# Fitting a nanobody to a virion structural protein

The surface that this nanobody covers on its target, a virion structural protein, is a set of threonine-rich β-strands, dotted with glutamates and lysines and bordered by loops. All structures and binding outcomes here are computed, not measured.

Target sequence: MAERYRRFVKSIPAATATTVYTAPDDGETSPGAAESVIIGFLVASTSTEAGEVTVEHTNYYDGTTIKIMDTIPLPADTSVDLIPGKLVLQHANNNAETPALTGDILKITSSKTCDVFISVVERV

Starting nanobody: QVQLVESGGGLVQAGGSLRLSCAASGYISRITTIGWFRQAPGKEREGVAAMFDYDDHALYADSVKGRFTISRDKGKNTVYLQMDSLKPEDTATYYCAADTSYSTNPDDHQWGQGTQVTVSS

Modelled complex:
Amino acid sequence: MAERYRRFVKSIPAATATTVYTAPDDGETSPGAAESVIIGFLVASTSTEAGEVTVEHTNYYDGTTIKIMDTIPLPADTSVDLIPGKLVLQHANNNAETPALTGDILKITSSKTCDVFISVVERV
Amino acid sequence: QVQLVESGGGLVQAGGSLRLSCAASGYISRITTIGWFRQAPGKEREGVAAMFDYDDHALYADSVKGRFTISRDKGKNTVYLQMDSLKPEDTATYYCAADTSYSTNPDDHQWGQGTQVTVSS
Repeated sequence: MAERYRRFVKSIPAATATTVYTAPDDGETSPGAAESVIIGFLVASTSTEAGEVTVEHTNYYDGTTIKIMDTIPLPADTSVDLIPGKLVLQHANNNAETPALTGDILKITSSKTCDVFISVVERV
Repeated sequence: QVQLVESGGGLVQAGGSLRLSCAASGYISRITTIGWFRQAPGKEREGVAAMFDYDDHALYADSVKGRFTISRDKGKNTVYLQMDSLKPEDTATYYCAADTSYSTNPDDHQWGQGTQVTVSS
């Protein structure tokens, strides 16, 4: 099993649910559920006023979506690490219902325009 | 597919109020977030308010906070934007948009046709 370190950056419009990471399919049709580990989830506000962020997780298999971070304060002119530990996301295999997703999904909704930086270890 | 139809736009004097409606139909079982956006001529589309489908939590852009309220009627699959204390700078085409659990791309929102709001001084 190989590990690769990746980073993703995304500008988030205010009041707009935005996909910031989708766990990739491992490129195989075989049973191996690979996974991704989010090891950093930084949100930077460029706003002079405080806001809030909410993070949703979507299960790749059935599309069930839940909040994993709800109404987290985003102070003005600063950065916040939203995930103090590690967050595991599964890659898809052929057992997903419909539609087939490549893997679990993270979405963020922010009251302020902000920038997101995500560090990930992907196990393929 | 989700279909979204906005209504309730119009002309109003500054300080006035309007209530926009967004009726959702079609494949609505997978909507996770629904919200309002606006676009003034020559400007980029901007988010105004968002609401999570599975609870009553709402978020607002700074420019409308305290003046606009998003709400919904689950029985009618309808989301509302109550706009109070309107200002000329609120003049724009207002769009309803939905995000779904199947959306894997930031640009995968389902959009309505838009409704014009004009606020005169």

Numbering is sequential along each chain, not by an antibody scheme. Every mutation is in the binder, and each variant is built on, and compared with, the best design so far.

## CDR3 and the target's loops

With S101->P and H109->K in CDR3, the predicted interaction is greatly reinforced. P101 still lies against target G63 but loses serine's hydrogen bond to it, while K109 preserves a bond to the backbone of target A17. Several neighboring contacts disappear, so contacts alone do not explain the gain. Proline may stiffen the loop, but neither mutation can be credited separately. Both are carried forward.

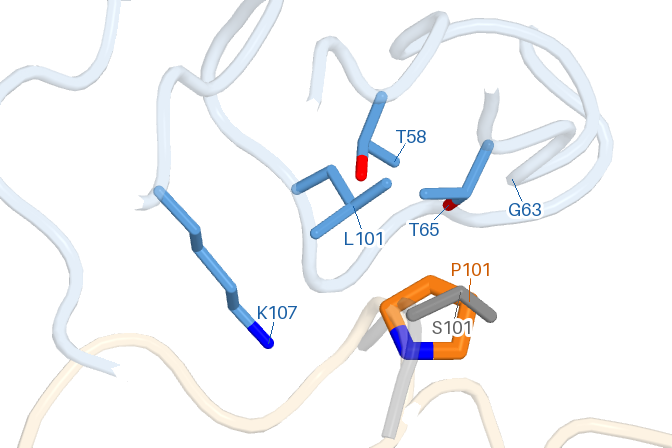
S101->P near target T58, G63 and L101, with the old side chain gray, the new one orange and target residues blue. Dashes in these pictures mark polar contacts in a single prediction; the text follows the consensus of the predictions, so the two can differ.

## CDR2 and its neighbors along the strands

The predicted binding of the CDR2 variant A50->L parallels that of the best design so far. Alanine only grazes target A15 and T109, whereas leucine rests against both. Binder T33 and L59 each lose some packing, perhaps offsetting the gain. A50 stays.

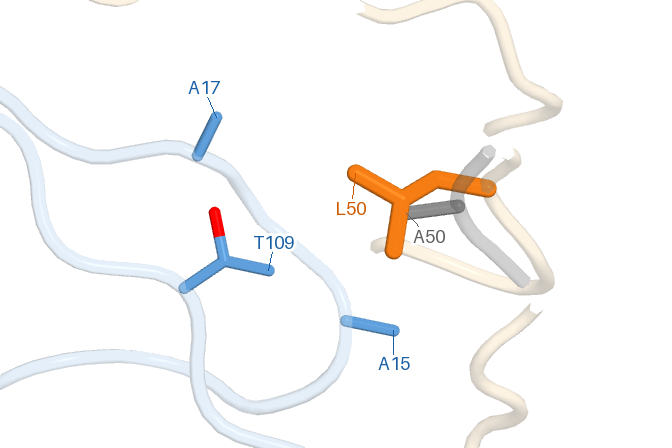
A50->L beside target A15, A17 and T109.

In the case of D55->F in CDR2, predicted binding suffers severely. Aspartate forms a salt bridge with target K67, despite the like charge of target D70 nearby. Phenylalanine cannot pair with lysine, which may be why no reliable bound arrangement emerges.

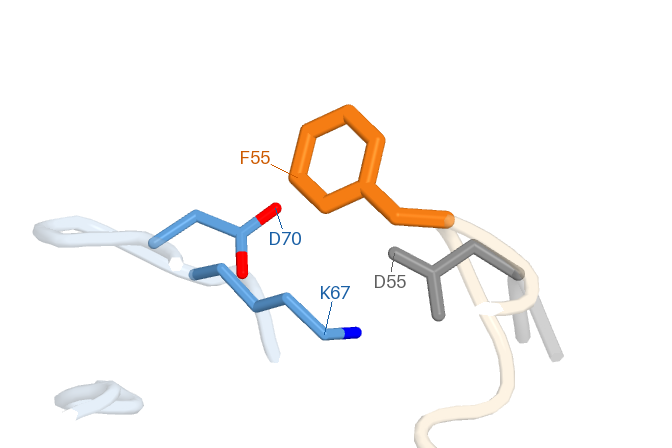
D55->F beside target K67 and D70.

The variant combining R30->H, F52->Y and T104->N, one in each CDR, looks like a large step backward in the prediction. Beforehand, R30 hydrogen-bonds to the backbone of target D62, F52 lies across target T54, E56, K67 and T109, and T104 just brushes target L101. The variant cannot be placed with confidence, and the blame cannot be divided.

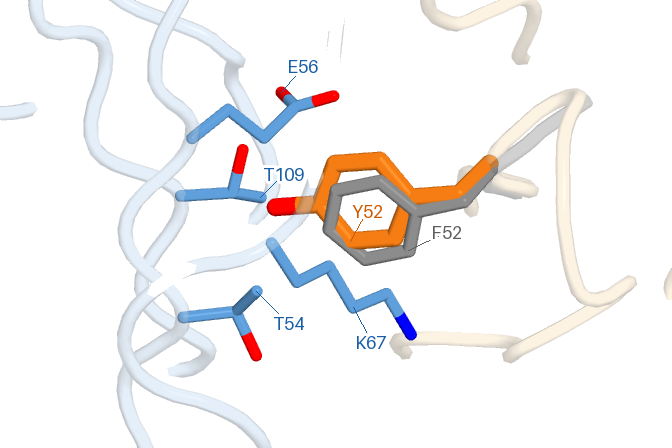
F52->Y among target T54, E56, K67 and T109, with the variant laid onto the earlier pose.

Due to T33->I in CDR1, the modelled interaction is undermined. Isoleucine retains threonine's contact with target A17 and also reaches target E56. Extra hydrocarbon beside a carboxylate may crowd it or screen it from water.

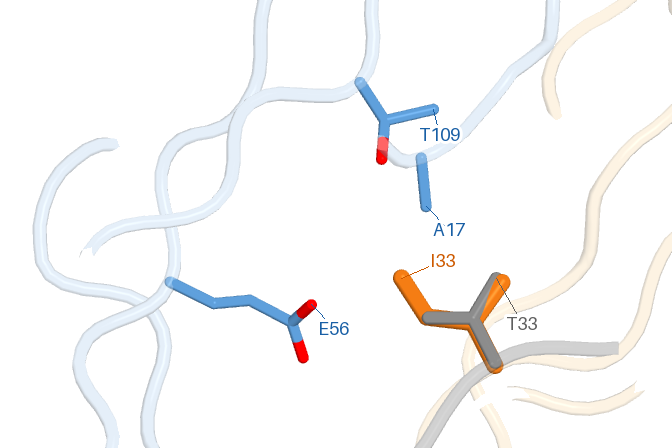
T33->I near target A17, E56 and T109.

The CDR3 variant T100->E underperforms the best design so far in predicted binding. A backbone hydrogen bond to target K107 gives way to a glancing contact, and glutamate forms no salt bridge in return. New bonds from binder Y102 to the backbone of target D62 and G63 suggest that the loop shifts.

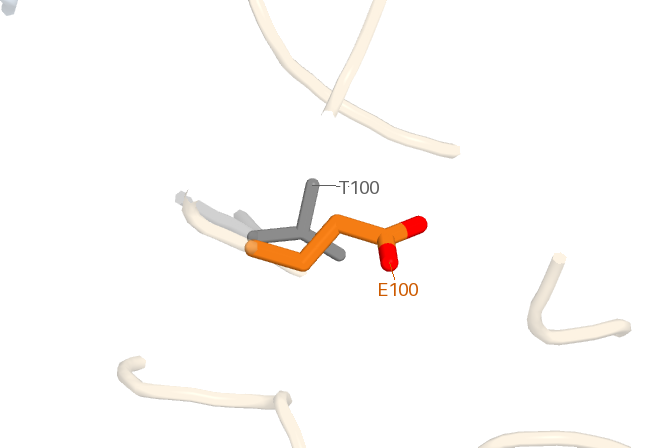
T100->E, with no target residue close enough to draw.

When A50->T and F52->L are combined in CDR2, predicted binding suffers badly, leaving no dependable model of the complex. A50 is only a marginal contact, so losing the broad ring of F52 from the target's strands is the likelier cause, though the pair does not isolate it.

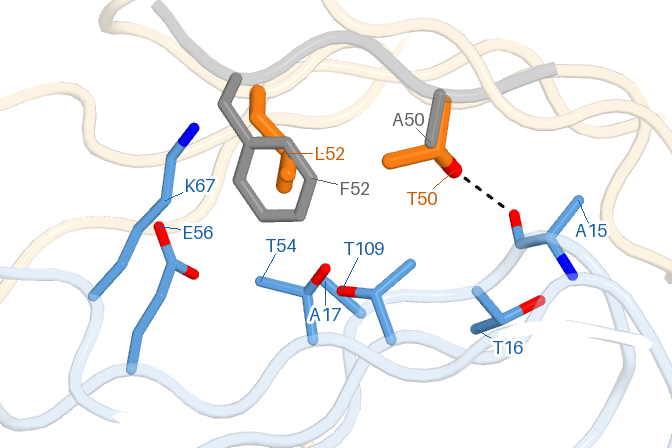
F52->L and A50->T near target A15, T54, E56, K67 and T109.

The single mutation F52->N also looks like a major setback for predicted binding, with no trustworthy placement on the target. A small polar amide probably cannot replace a ring that covers threonine methyl groups and the hydrocarbon stems of charged side chains. The best design so far still carries only S101->P and H109->K.

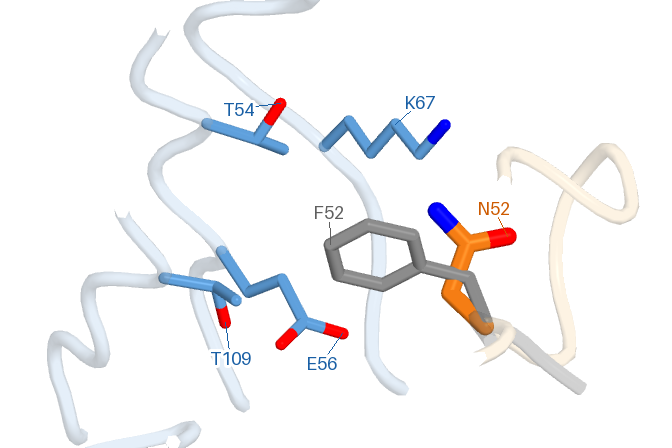
F52->N among target T54, E56, K67 and T109, with the variant laid onto the earlier pose.

## Around target A17 and K67

Due to T33->V in CDR1, together with D53->S and Y54->S in CDR2, the predicted interaction is reinforced. Valine, about the size of threonine, keeps the contact with target A17 without reaching target E56 as isoleucine does. Position 53 has no stable contact before or after. S54 gives up tyrosine's hydrogen bond to target E56 and only skims target K67, while binder H57 gains packing against target E52. These changes offer no clear explanation, and all three mutations are carried forward.

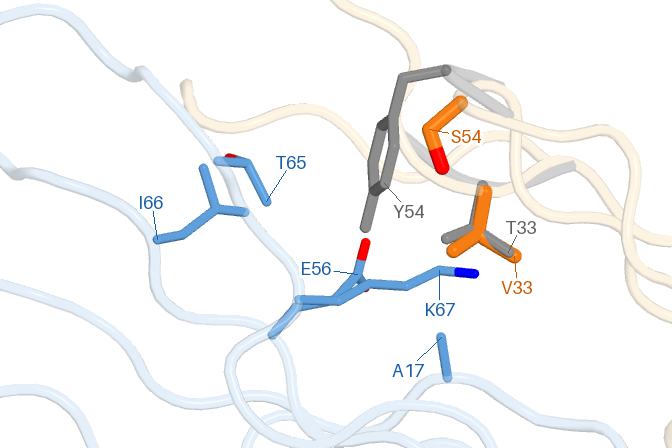
Y54->S and T33->V near target A17, E56 and K67.

The variant with D55->N in CDR2 and D99->E in CDR3 is predicted to underperform the best design so far. N55 trades the salt bridge to target K67 for a hydrogen bond. E99 keeps its bridge to target K107 and adds packing there and on target A17. The lost charge at position 55 is a plausible cause, consistent with D55->F but not isolated here. Both aspartates stay.

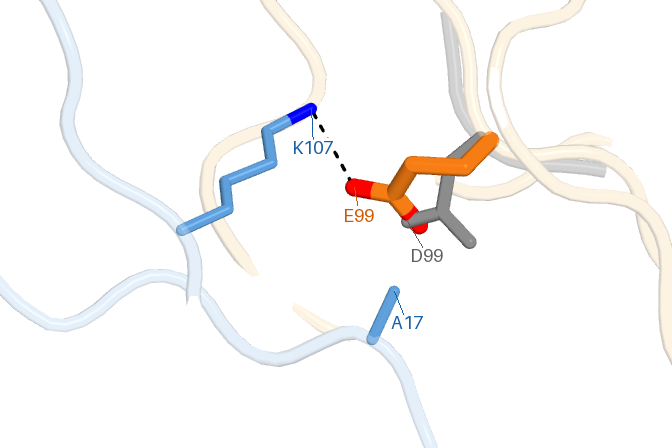
D99->E beside target A17 and K107.

## The CDR2 flank and the middle of CDR3

With L59->E in CDR2 and P101->L and P106->K in CDR3, predicted binding suffers heavily, and no convincing complex forms. Beforehand, L59 covers target E52, T109 and S111, while the prolines meet target G63 and T19, respectively. Repulsion between the new glutamate and target E52 could contribute, as could a looser CDR3.

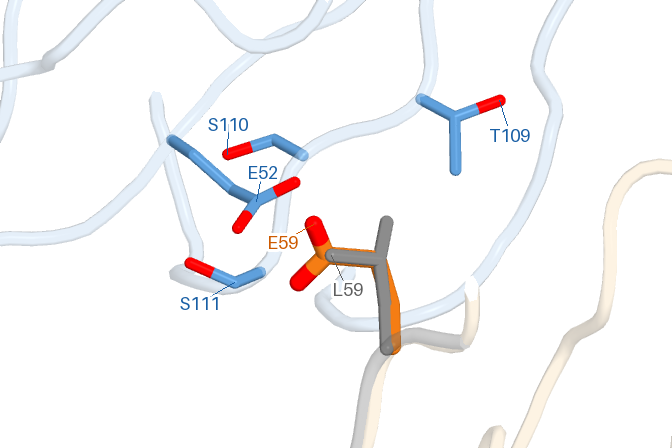
L59->E near target E52, T109, S110 and S111, with the variant laid onto the earlier pose.

The CDR3 mutation N105->G looks like an improvement in predicted binding. Neither residue makes a lasting target contact. However, binder P101 gains packing against target L101 and binder D108 hydrogen-bonds to target T19, while binder D107 loses a salt bridge to target K10. Glycine's backbone freedom may let the loop settle more favorably. G105 is carried forward.

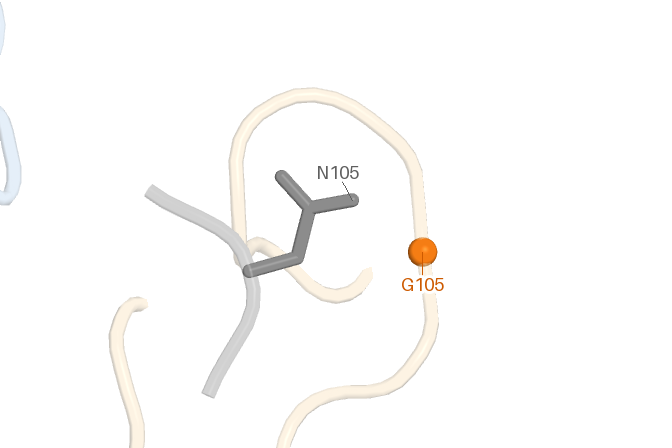
N105->G, with the old binder laid onto the new pose and no target residue close enough to draw.

## The strand face and the target's D62 loop

Due to F52->Y alone, the computed interaction is undermined. The CDR2 ring still covers target T54, E56 and K67, but its packing against target T109 becomes a hydrogen bond. Burying the hydroxyl may cost more than that bond repays. F52 stays.

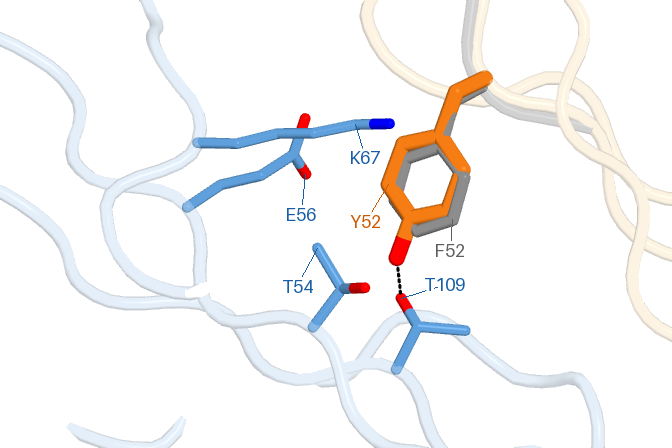
F52->Y among target T54, E56, K67 and T109.

The variant with R30->N in CDR1 and K109->L in CDR3 falls far short of the best design so far in predicted binding. The old side chains hydrogen-bond to the target backbone at D62 and A17, respectively, and neither replacement holds a contact. Binder P101 and Y102 also lose packing. The long donors probably help anchor the loops, although their effects are not separated.

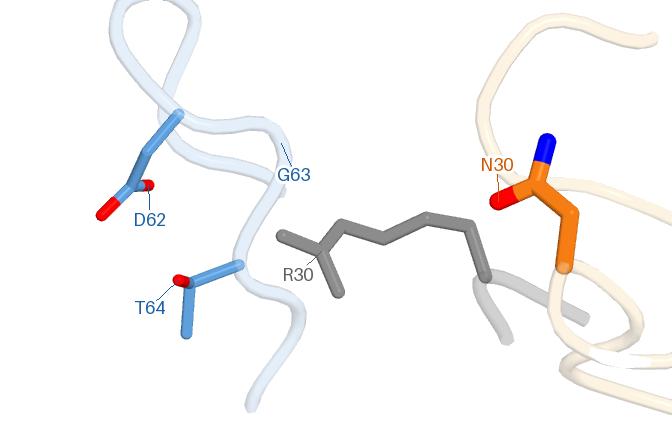
R30->N near target D62, G63 and T64.

As for R30->L in CDR1 with L59->G in CDR2, predicted binding suffers greatly, and the binder's position becomes uncertain. Leucine cannot reproduce arginine's hydrogen bond to target D62, and glycine has no side chain to cover target E52, T109 and S111. Either loss, or both, could be responsible, and neither mutation is kept.

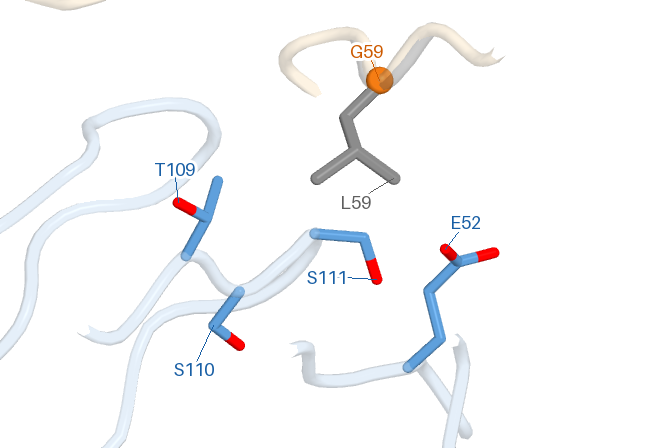
L59->G near target E52, T109, S110 and S111, with the variant laid onto the earlier pose.

## The whole interface

The best design overall carries T33->V, D53->S, Y54->S, S101->P, N105->G and H109->K. It is predicted to bind far better than the starting nanobody, with a confidently modelled interface.

Final sequence: QVQLVESGGGLVQAGGSLRLSCAASGYISRITVIGWFRQAPGKEREGVAAMFSSDDHALYADSVKGRFTISRDKGKNTVYLQMDSLKPEDTATYYCAADTPYSTGPDDKQWGQGTQVTVSS

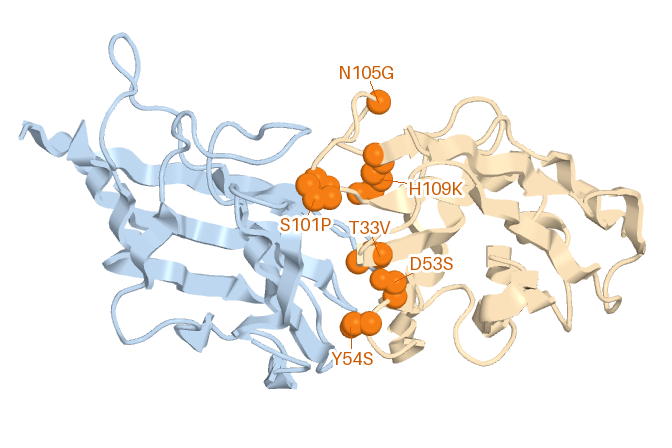
The final complex, with the target pale blue, the binder pale orange and side chains that differ from the start as orange spheres.

On the target's strands, the predictions most clearly favor phenylalanine at binder position 52 and aspartate at 55, facing target K67. With less direct evidence, they favor a nonpolar leucine at 59, aspartate at 99 opposite target K107, and long hydrogen-bond donors at 30 and 109 that reach the target's backbone. The preferred design also has a compact valine at 33, serines at 53 and 54, and a CDR3 with proline at 101 and glycine at 105.

The predictions argue against shrinking or hydroxylating the ring at 52, removing the charge at 55, and placing isoleucine at 33 or glutamate at 100. On this surface, an added contact is not by itself a reason to expect stronger binding.